# Designing a minibinder for Lactobacillus 30S ribosomal protein S20

The target is 30S ribosomal protein S20 from Lactobacillus: MAQSKEEHRIKNREAMRRKRAALREAAANGNKDAQETIKNYNARQNSLMNNKRKELIAKAKAGDKDAQEKLKAQRAKNALSLVYSYIKNKASLDELDELEFLAKNRLSYLEK

The starting binder is: GPTLADLLKVAEVLENPDNPEVVQKFQDQYGVDDPDDILALAKVYISWVFPDFDDDDIEEFFL

In silico complex, binder last:
């Protein structure tokens, strides 16, 4: 293989992305086998993630201030990154026009 | 297809998974009562927005 490790990782990730996108599109269109495959993946991923998520959440509920801050920060980061990625990659021209209008109005208000 | 409004609702649930008003509002709008179906729908939106994410990346959204 003539590719660097980073080039190999990028190509493997792209191949997995295409496979996942096809699977999720088929499930969204009603394909029962795809829907079952996604449910099986979800169940397996829930098992793998349970300990990490449970530990952080349990510490936060027990009053651990660092865990509470980490949980809140990570949730906010995830929510924000989802919205930013939508704006960058998926938002329509009409949505972008509205966002631009709102942003310009807010800037004008702050600059007064 | 999904809109900015759909993504904002997913983002709100992801940020406030313990708030019953937020969760109920999402369930009512999308007709999903089963927690596994809520998770599946949110993963569809995340995968659509982040085409480069693998399963581990996607699971980091569910805290």
């Amino acid at each position: 293989m003539a590719q660097s490790k980073e080039e190999h990782r990028i190509k493997n990730r792209e191949a997995m992305r295409r496979k996942r996108a096809a699977l999720r599109e088929a499930a969204a269109n009603g394909n029962k086998d795809a829907q079952e495959t996604i449910k099986n993946y979800n169940a397996r991923q829930n098992s793998l993630m349970n300990n990490k998520r449970k530990e952080l959440i349990a510490k936060a509920k027990a009053g651990d201030k660092d865990a509470q801050e980490k949980l809140k920060a990570q949730r906010a980061k995830n929510a924000l990154s989802l919205v930013y990625s939508y704006i960058k990659n998926k938002a329509s021209l009409d949505e972008l026009d509205e966002l631009e209008f709102l942003a310009k109005n807010r800037l004008s208000y702050l600059e007064k | 297809g999904p809109t900015l409004a759909d993504l904002l609702k997913v983002a709100e649930v992801l940020e406030n998974p313990d708030n019953p008003e937020v969760v109920q509002k999402f369930q009512d709008q999308y007709g999903v009562d089963d927690p596994d179906d809520i998770l599946a729908l949110a993963k569809v939106y995340i995968s659509w927005v982040f085409p480069d994410f693998d399963d581990d990346d996607i699971e980091e959204f569910f805290l």

All structures and outcomes below are computed predictions, and none has been tested in the laboratory.

## Charged edges of the interface

Step 1, L39F+D54Y+D55S+D57K, is predicted to impair binding severely. In the starting binder, which serves as the baseline, D57 forms a salt bridge with target R13, while L39, D54 and D55 only graze the target. The variant has no reliable pose. Removing three acidic side chains probably suits this basic target poorly, though their effects cannot be separated from that of L39F.

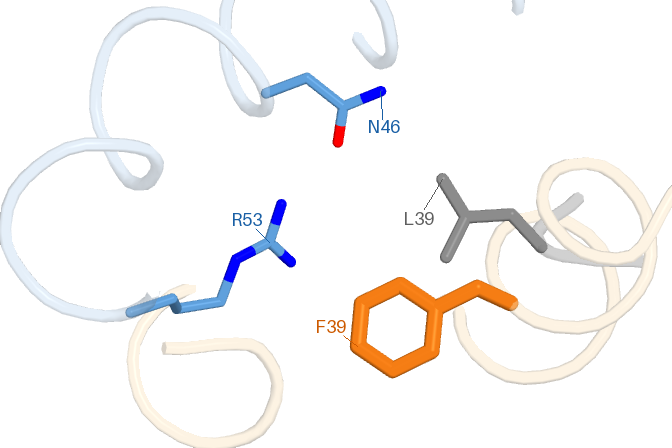
L39F overlaid on the baseline pose, with the old side chain gray, the new one orange, and target N46 and R53 blue. Each close-up shows one of several predicted models, with close polar atoms joined by dashes; the text counts only contacts that most of the models share.

Step 2, L7A+D18R+L39R+L63I, gives a large predicted loss, and the binder cannot be placed with confidence. Baseline L7 rests against target L82 and Y86, D18 pairs with target R75, and L63 lies against target R53, L71 and Q74. Alanine may leave a hydrophobic gap, and arginine at position 18 would face a like charge.

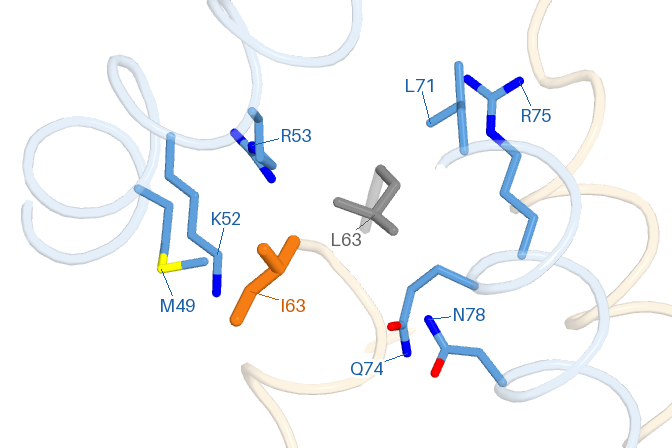
L63I overlaid on the baseline pose, near target R53, L71, Q74 and R75.

## The surface around target L82 and S85

In step 3, F50Y+I58V+E60F, predicted affinity falls. The new tyrosine keeps contact with target L82 and adds hydrogen bonds to target S81 and S85. Binder position 60, however, trades a backbone hydrogen bond with target N78 for packing against target N50. The pose shifts, binder E59 loses its salt bridge to target R53, and binder L63 leaves target L71 and Q74. These losses may outweigh the new bonds.

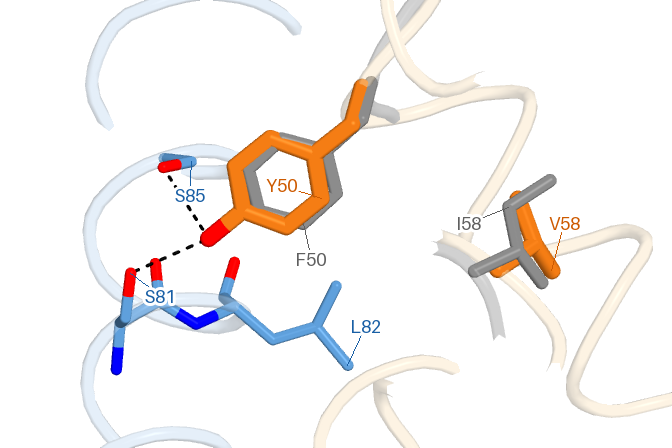
F50Y and I58V with target S81, L82 and S85, the old binder overlaid on the new pose.

Step 4, A11G+V49I+E60F, is strongly disfavored by the calculation. Baseline A11 sits against target A79, and V49 against target L82, S85 and Y86. Glycine could loosen the first helix and isoleucine could crowd a close fit, but no dependable pose emerges to test either idea.

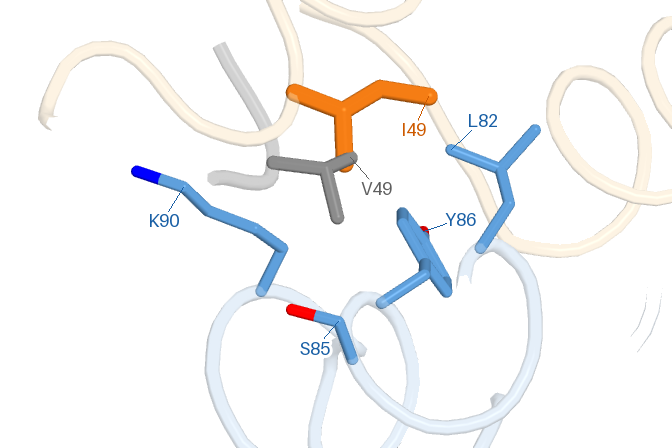
V49I overlaid on the baseline pose, beside target L82, S85, Y86 and K90.

For step 5, L7E+V10F, the predicted effect is strongly negative. Both original side chains touch target L82, and L7 also meets target Y86. The variant finds no clear placement, plausibly because burying a carboxylate is costly and phenylalanine needs more room than valine.

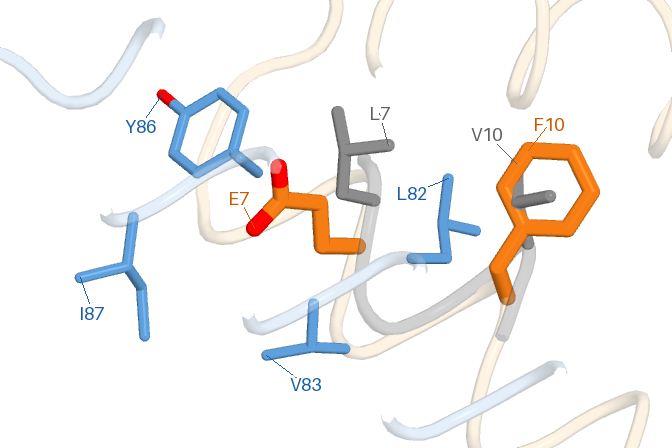
L7E and V10F overlaid on the baseline pose, with target L82, V83, Y86 and I87.

## The binder's C-terminal region and flanking contacts

Step 6, E15M+S47Y+L63D, lowers predicted affinity sharply and leaves the pose uncertain. Baseline E15 lies against target R75 and A76, and S47 against target R24. Binder L63 offers a nonpolar surface to target L71 and its neighbors, which a short, charged aspartate probably cannot replace.

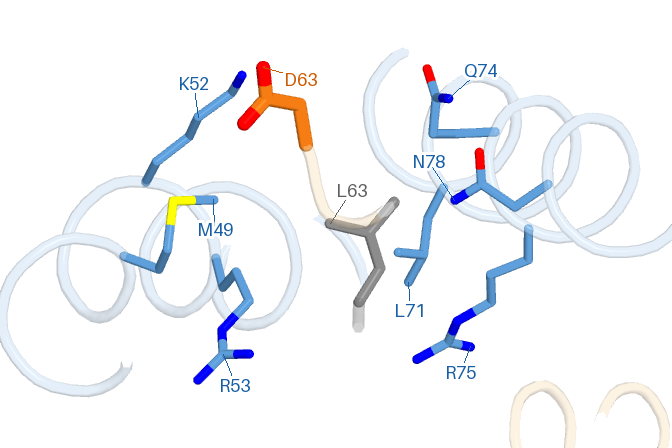
L63D overlaid on the baseline pose, near target R53, L71, Q74 and R75.

Step 7, L7E+D37Y+F53L+E59S, brings a large predicted loss, with no trustworthy pose. Binder D37 and F53 have only marginal contacts to lose. The likelier causes are the charge again placed beside target L82 and Y86, and the removal of the glutamate that pairs with target R53.

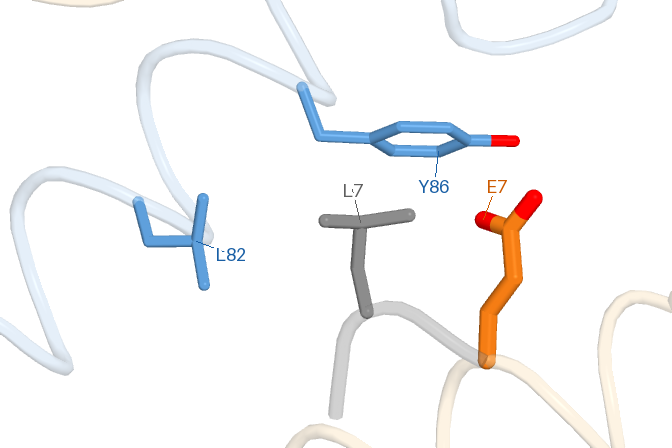
L7E overlaid on the baseline pose, facing target L82 and Y86.

Step 8, P2S+D57W+F62Y, is predicted to impair binding greatly. Baseline D57 pairs with target R13, and F62 makes a backbone hydrogen bond with target R53. The new contacts cannot be assigned, but tryptophan cannot form a salt bridge, so the lost aspartate is a suspect, as in step 1.

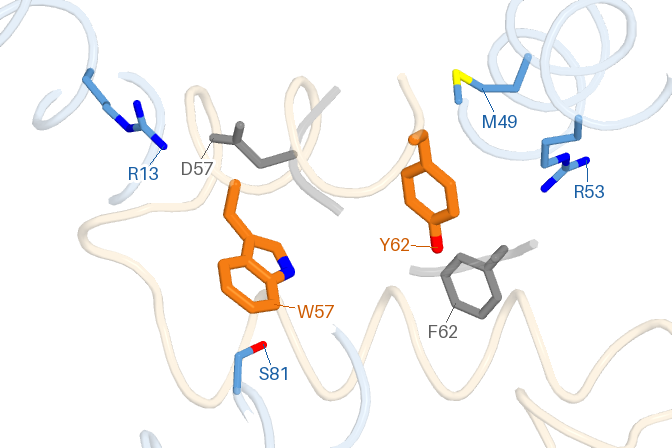
F62Y and D57W overlaid on the baseline pose, with target R13, M49, R53 and S81.

With step 9, I46L+F53E, predicted affinity falls. Leucine at binder position 46 meets target L82 more fully than isoleucine does. Yet the new glutamate finds no lasting partner, although the phenylalanine it replaces brushes target R13, and binder E59 loses its salt bridge to target R53. A nearby opposite charge does not guarantee an ion pair.

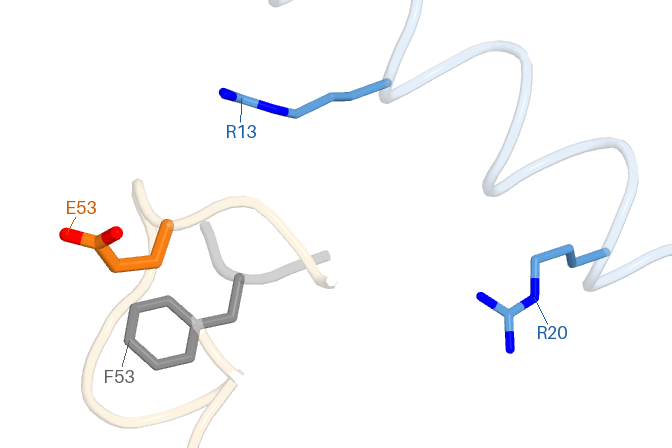
F53E with target R13 and R20.

The calculation strongly disfavors step 10, T3Q+P51A+F62M, and yields no reliable pose. Baseline T3 skims target Y86 and E95, P51 has no stable contact, and F62 has its backbone hydrogen bond with target R53. These contacts do not explain the result, though losing proline may loosen the loop after the third helix.

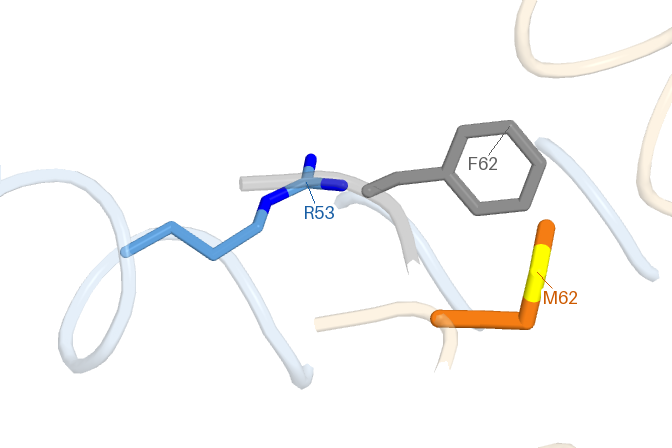
F62M overlaid on the baseline pose, beside target R53.

## The target helix from N78 to K90 and its surroundings

Step 11, W48Y+F62L, is predicted to improve binding and replaces the starting design as the baseline. Tyrosine lies against target Y86 and K90 as tryptophan did, so a smaller ring appears sufficient. Binder L62 gives up the bond to target R53, and binder E60 loses its bond to target N78, while binder F61 gains contact with target L82. The extra hydrophobic packing may help, but neither change can be credited alone.

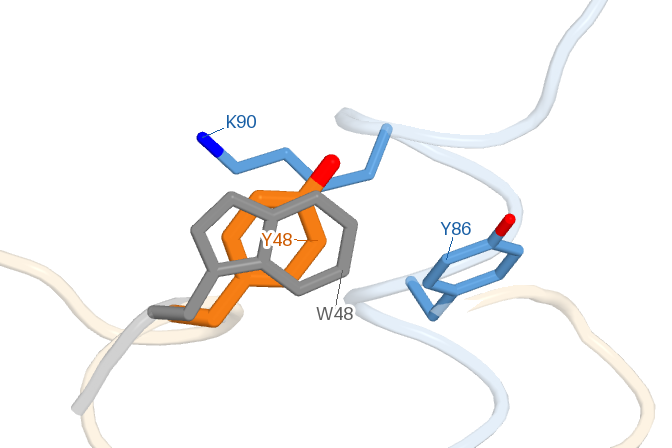
W48Y with target Y86 and K90, the old binder overlaid on the new pose.

Step 12, L39K+Y45M+E60A, has a strongly negative predicted effect, and no clear pose remains. The contacts offer little explanation: baseline L39 has no steady partner, while Y45 and E60 only brush target L82 and N78, respectively. An effect on the binder's own fold is possible.

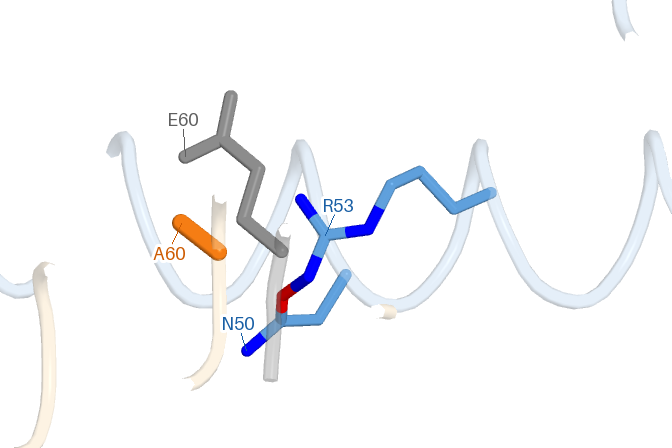
E60A overlaid on the baseline pose, near target N50 and R53.

In step 13, L4E+F50W+F61S, predicted affinity falls steeply. Baseline L4 nestles against target Y86, E95 and L99, F50 covers target L82 and S85, and F61 touches target N78 and L82. The variant cannot be placed reliably. Glutamate may be repelled by target E95, tryptophan may be too broad, and serine removes an aromatic packing surface.

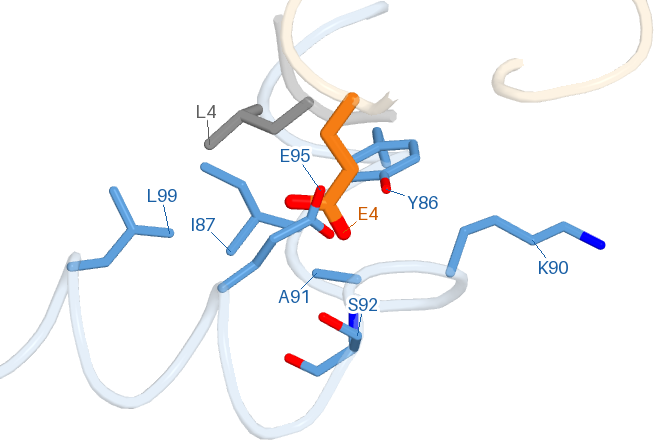
L4E overlaid on the baseline pose, near target Y86, K90, E95 and L99.

Step 14, L7I+D33T+L39K+F50Y, gives a predicted gain, and all four changes enter the baseline. Isoleucine keeps the contacts with target L82 and Y86 and adds target V83. Tyrosine retains the ring's packing against target L82 and S85 while adding hydrogen bonds to target S81, including its backbone, and S85. Binder positions 33 and 39 have no steady contact before or after, so the other two changes are the likelier contributors. F50Y makes the same bonds in step 3, which suggests that its companions caused that loss.

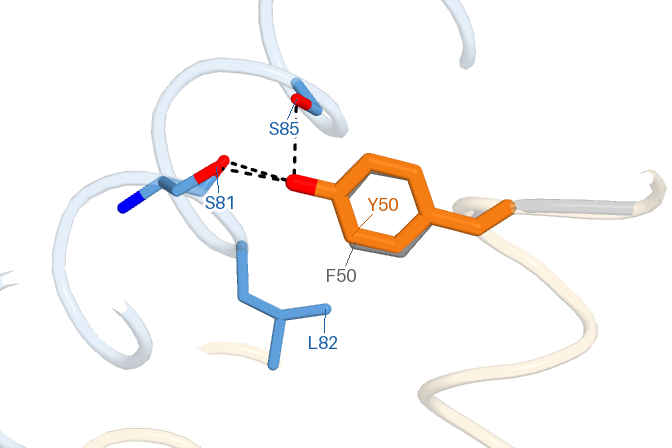
F50Y with target S81, L82 and S85, the old binder overlaid on the new pose.

## The binder's chain ends and loops

Step 15, G1P+D54S+L62F, is favored by the calculation and becomes the baseline. Serine gives up the salt bridges that binder D54 has by now formed with target R20 and R24. The restored F62 only grazes target R53, and position 1 still has no steady partner. The benefit may be indirect, since binder E15 gains packing against target R75 and A79, and binder I46 against target L82.

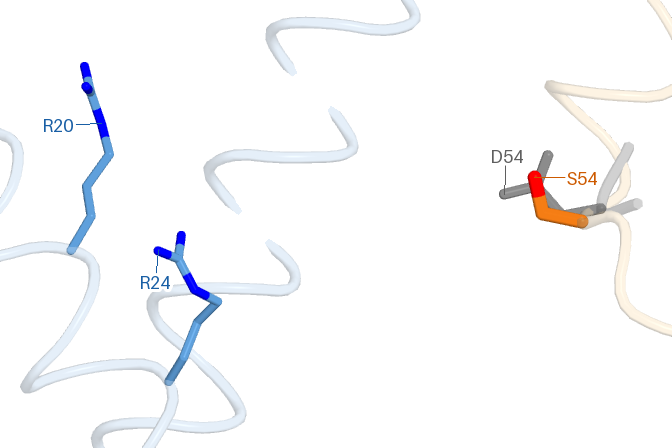
D54S with target R20 and R24.

Step 16, L4E+E60Q+F61R+L63E, produces a large predicted loss and no dependable pose. Three hydrophobic side chains become charged: L4 beside target Y86 and L99, F61 beside target N78, and L63 beside target L71. Glutamine also cannot keep the salt bridge that baseline E60 now makes with target R53. Both ends of the binder probably lose their hold.

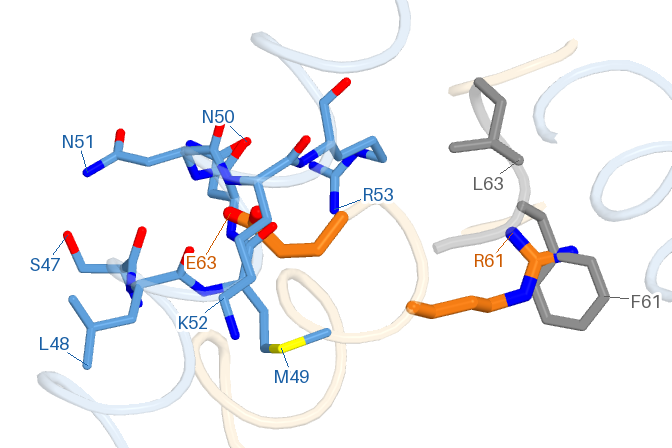
L63E and F61R overlaid on the baseline pose, with target S47 through R53.

## The face of the binder's first helix

Step 17, I7F+P17Q+Y50H+F61L, is predicted to impair binding severely. Phenylalanine at position 7 keeps target L82 and Y86 but misses target V83. Histidine retains a hydrogen bond to target S85 while losing the tyrosine's other bonds and its packing. Binder Q17 and L61 keep their predecessors' partners, but binder Y48 and V49 lose contact with target Y86 and L82, respectively. Despite some new contacts elsewhere, the center of the interface appears to loosen.

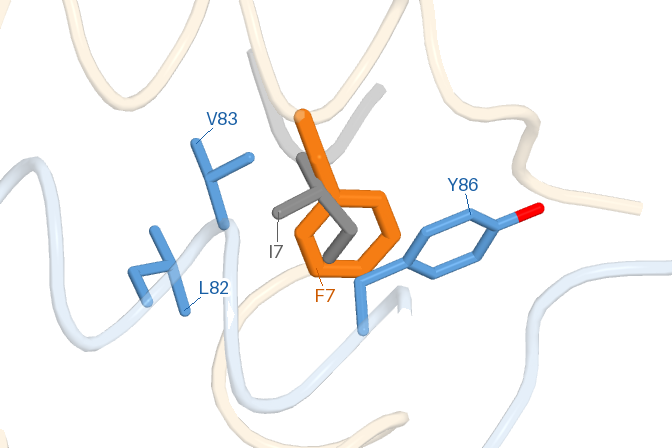
I7F with target L82, V83 and Y86.

For step 18, A11F+D18A, predicted affinity falls sharply. Baseline A11 fits against target A79, whereas phenylalanine meets target L82 in a shifted pose, and binder I7 and L8 both leave target V83. The ring may be wedging the helix away. Alanine at position 18 loses the salt bridge to target R75, and a new one from binder E15 apparently does not make up for the combined damage.

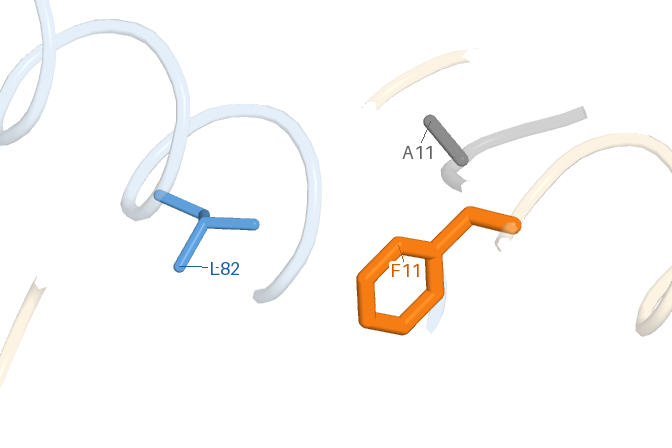
A11F with target L82, the old binder overlaid on the new pose.

Step 19, P2W+I7Y, is strongly disfavored by the calculation, with no reliable placement. Baseline P2 just reaches target Y86, while I7 fits among target L82, V83 and Y86. Two large rings may overcrowd this area, consistent with the loss that accompanies I7F in step 17.

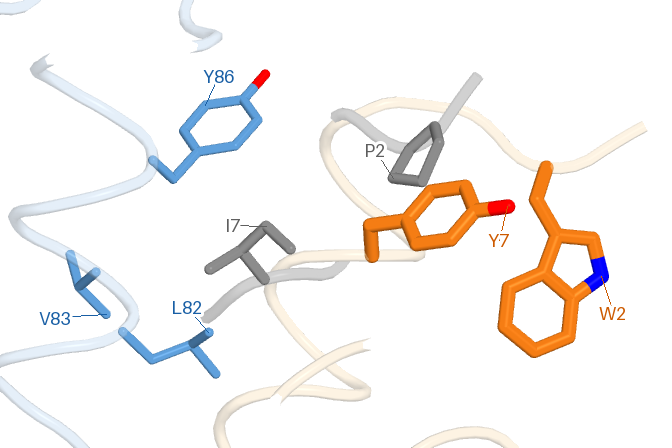
I7Y and P2W overlaid on the baseline pose, with target L82, V83 and Y86.

## The whole interface

The best design is the baseline from step 15, whose predicted binding is far better than that of the start. It carries G1P+L7I+D33T+L39K+W48Y+F50Y+D54S, with position 62 back at phenylalanine.

Its sequence is: PPTLADILKVAEVLENPDNPEVVQKFQDQYGVTDPDDIKALAKVYISYVYPDFSDDDIEEFFL

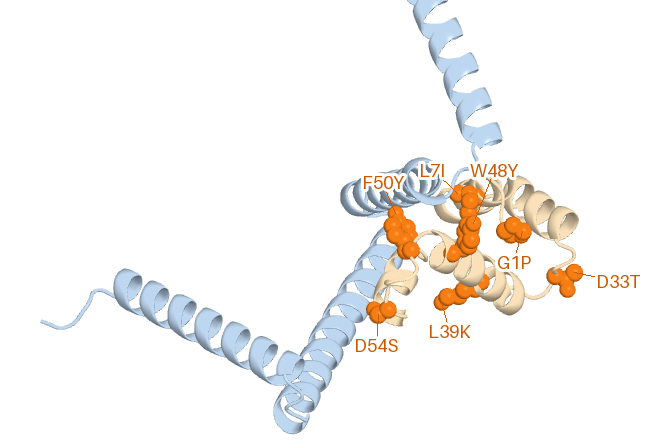
The final complex, with the target pale blue, the binder pale orange, and side chains that differ from the start as orange spheres.

The predictions favor a binder that covers target A79, L82, V83 and Y86 with closely fitting nonpolar side chains. On the binder, this means leucine at 4 and 8, isoleucine at 7 and 46, a small alanine at 11 and valine at 49. Tyrosine suits position 48, against target Y86 and K90, and position 50, where it combines packing with hydrogen bonds to target S81 and S85.

Around this center, the favored design keeps hydrophobic F61 against target N78 and L63 against target L71, with acidic D18 and E60 facing target R75 and R53. Not every salt bridge is needed, as the loss of those at binder position 54 shows.

Because every step combines changes, preferences at single positions remain inferences. Taken together, the predictions disfavor charge at binder positions 4, 7, 61 and 63, aromatic bulk at 7 and 11, and removal of the acidic side chains at 18, 57 and 60.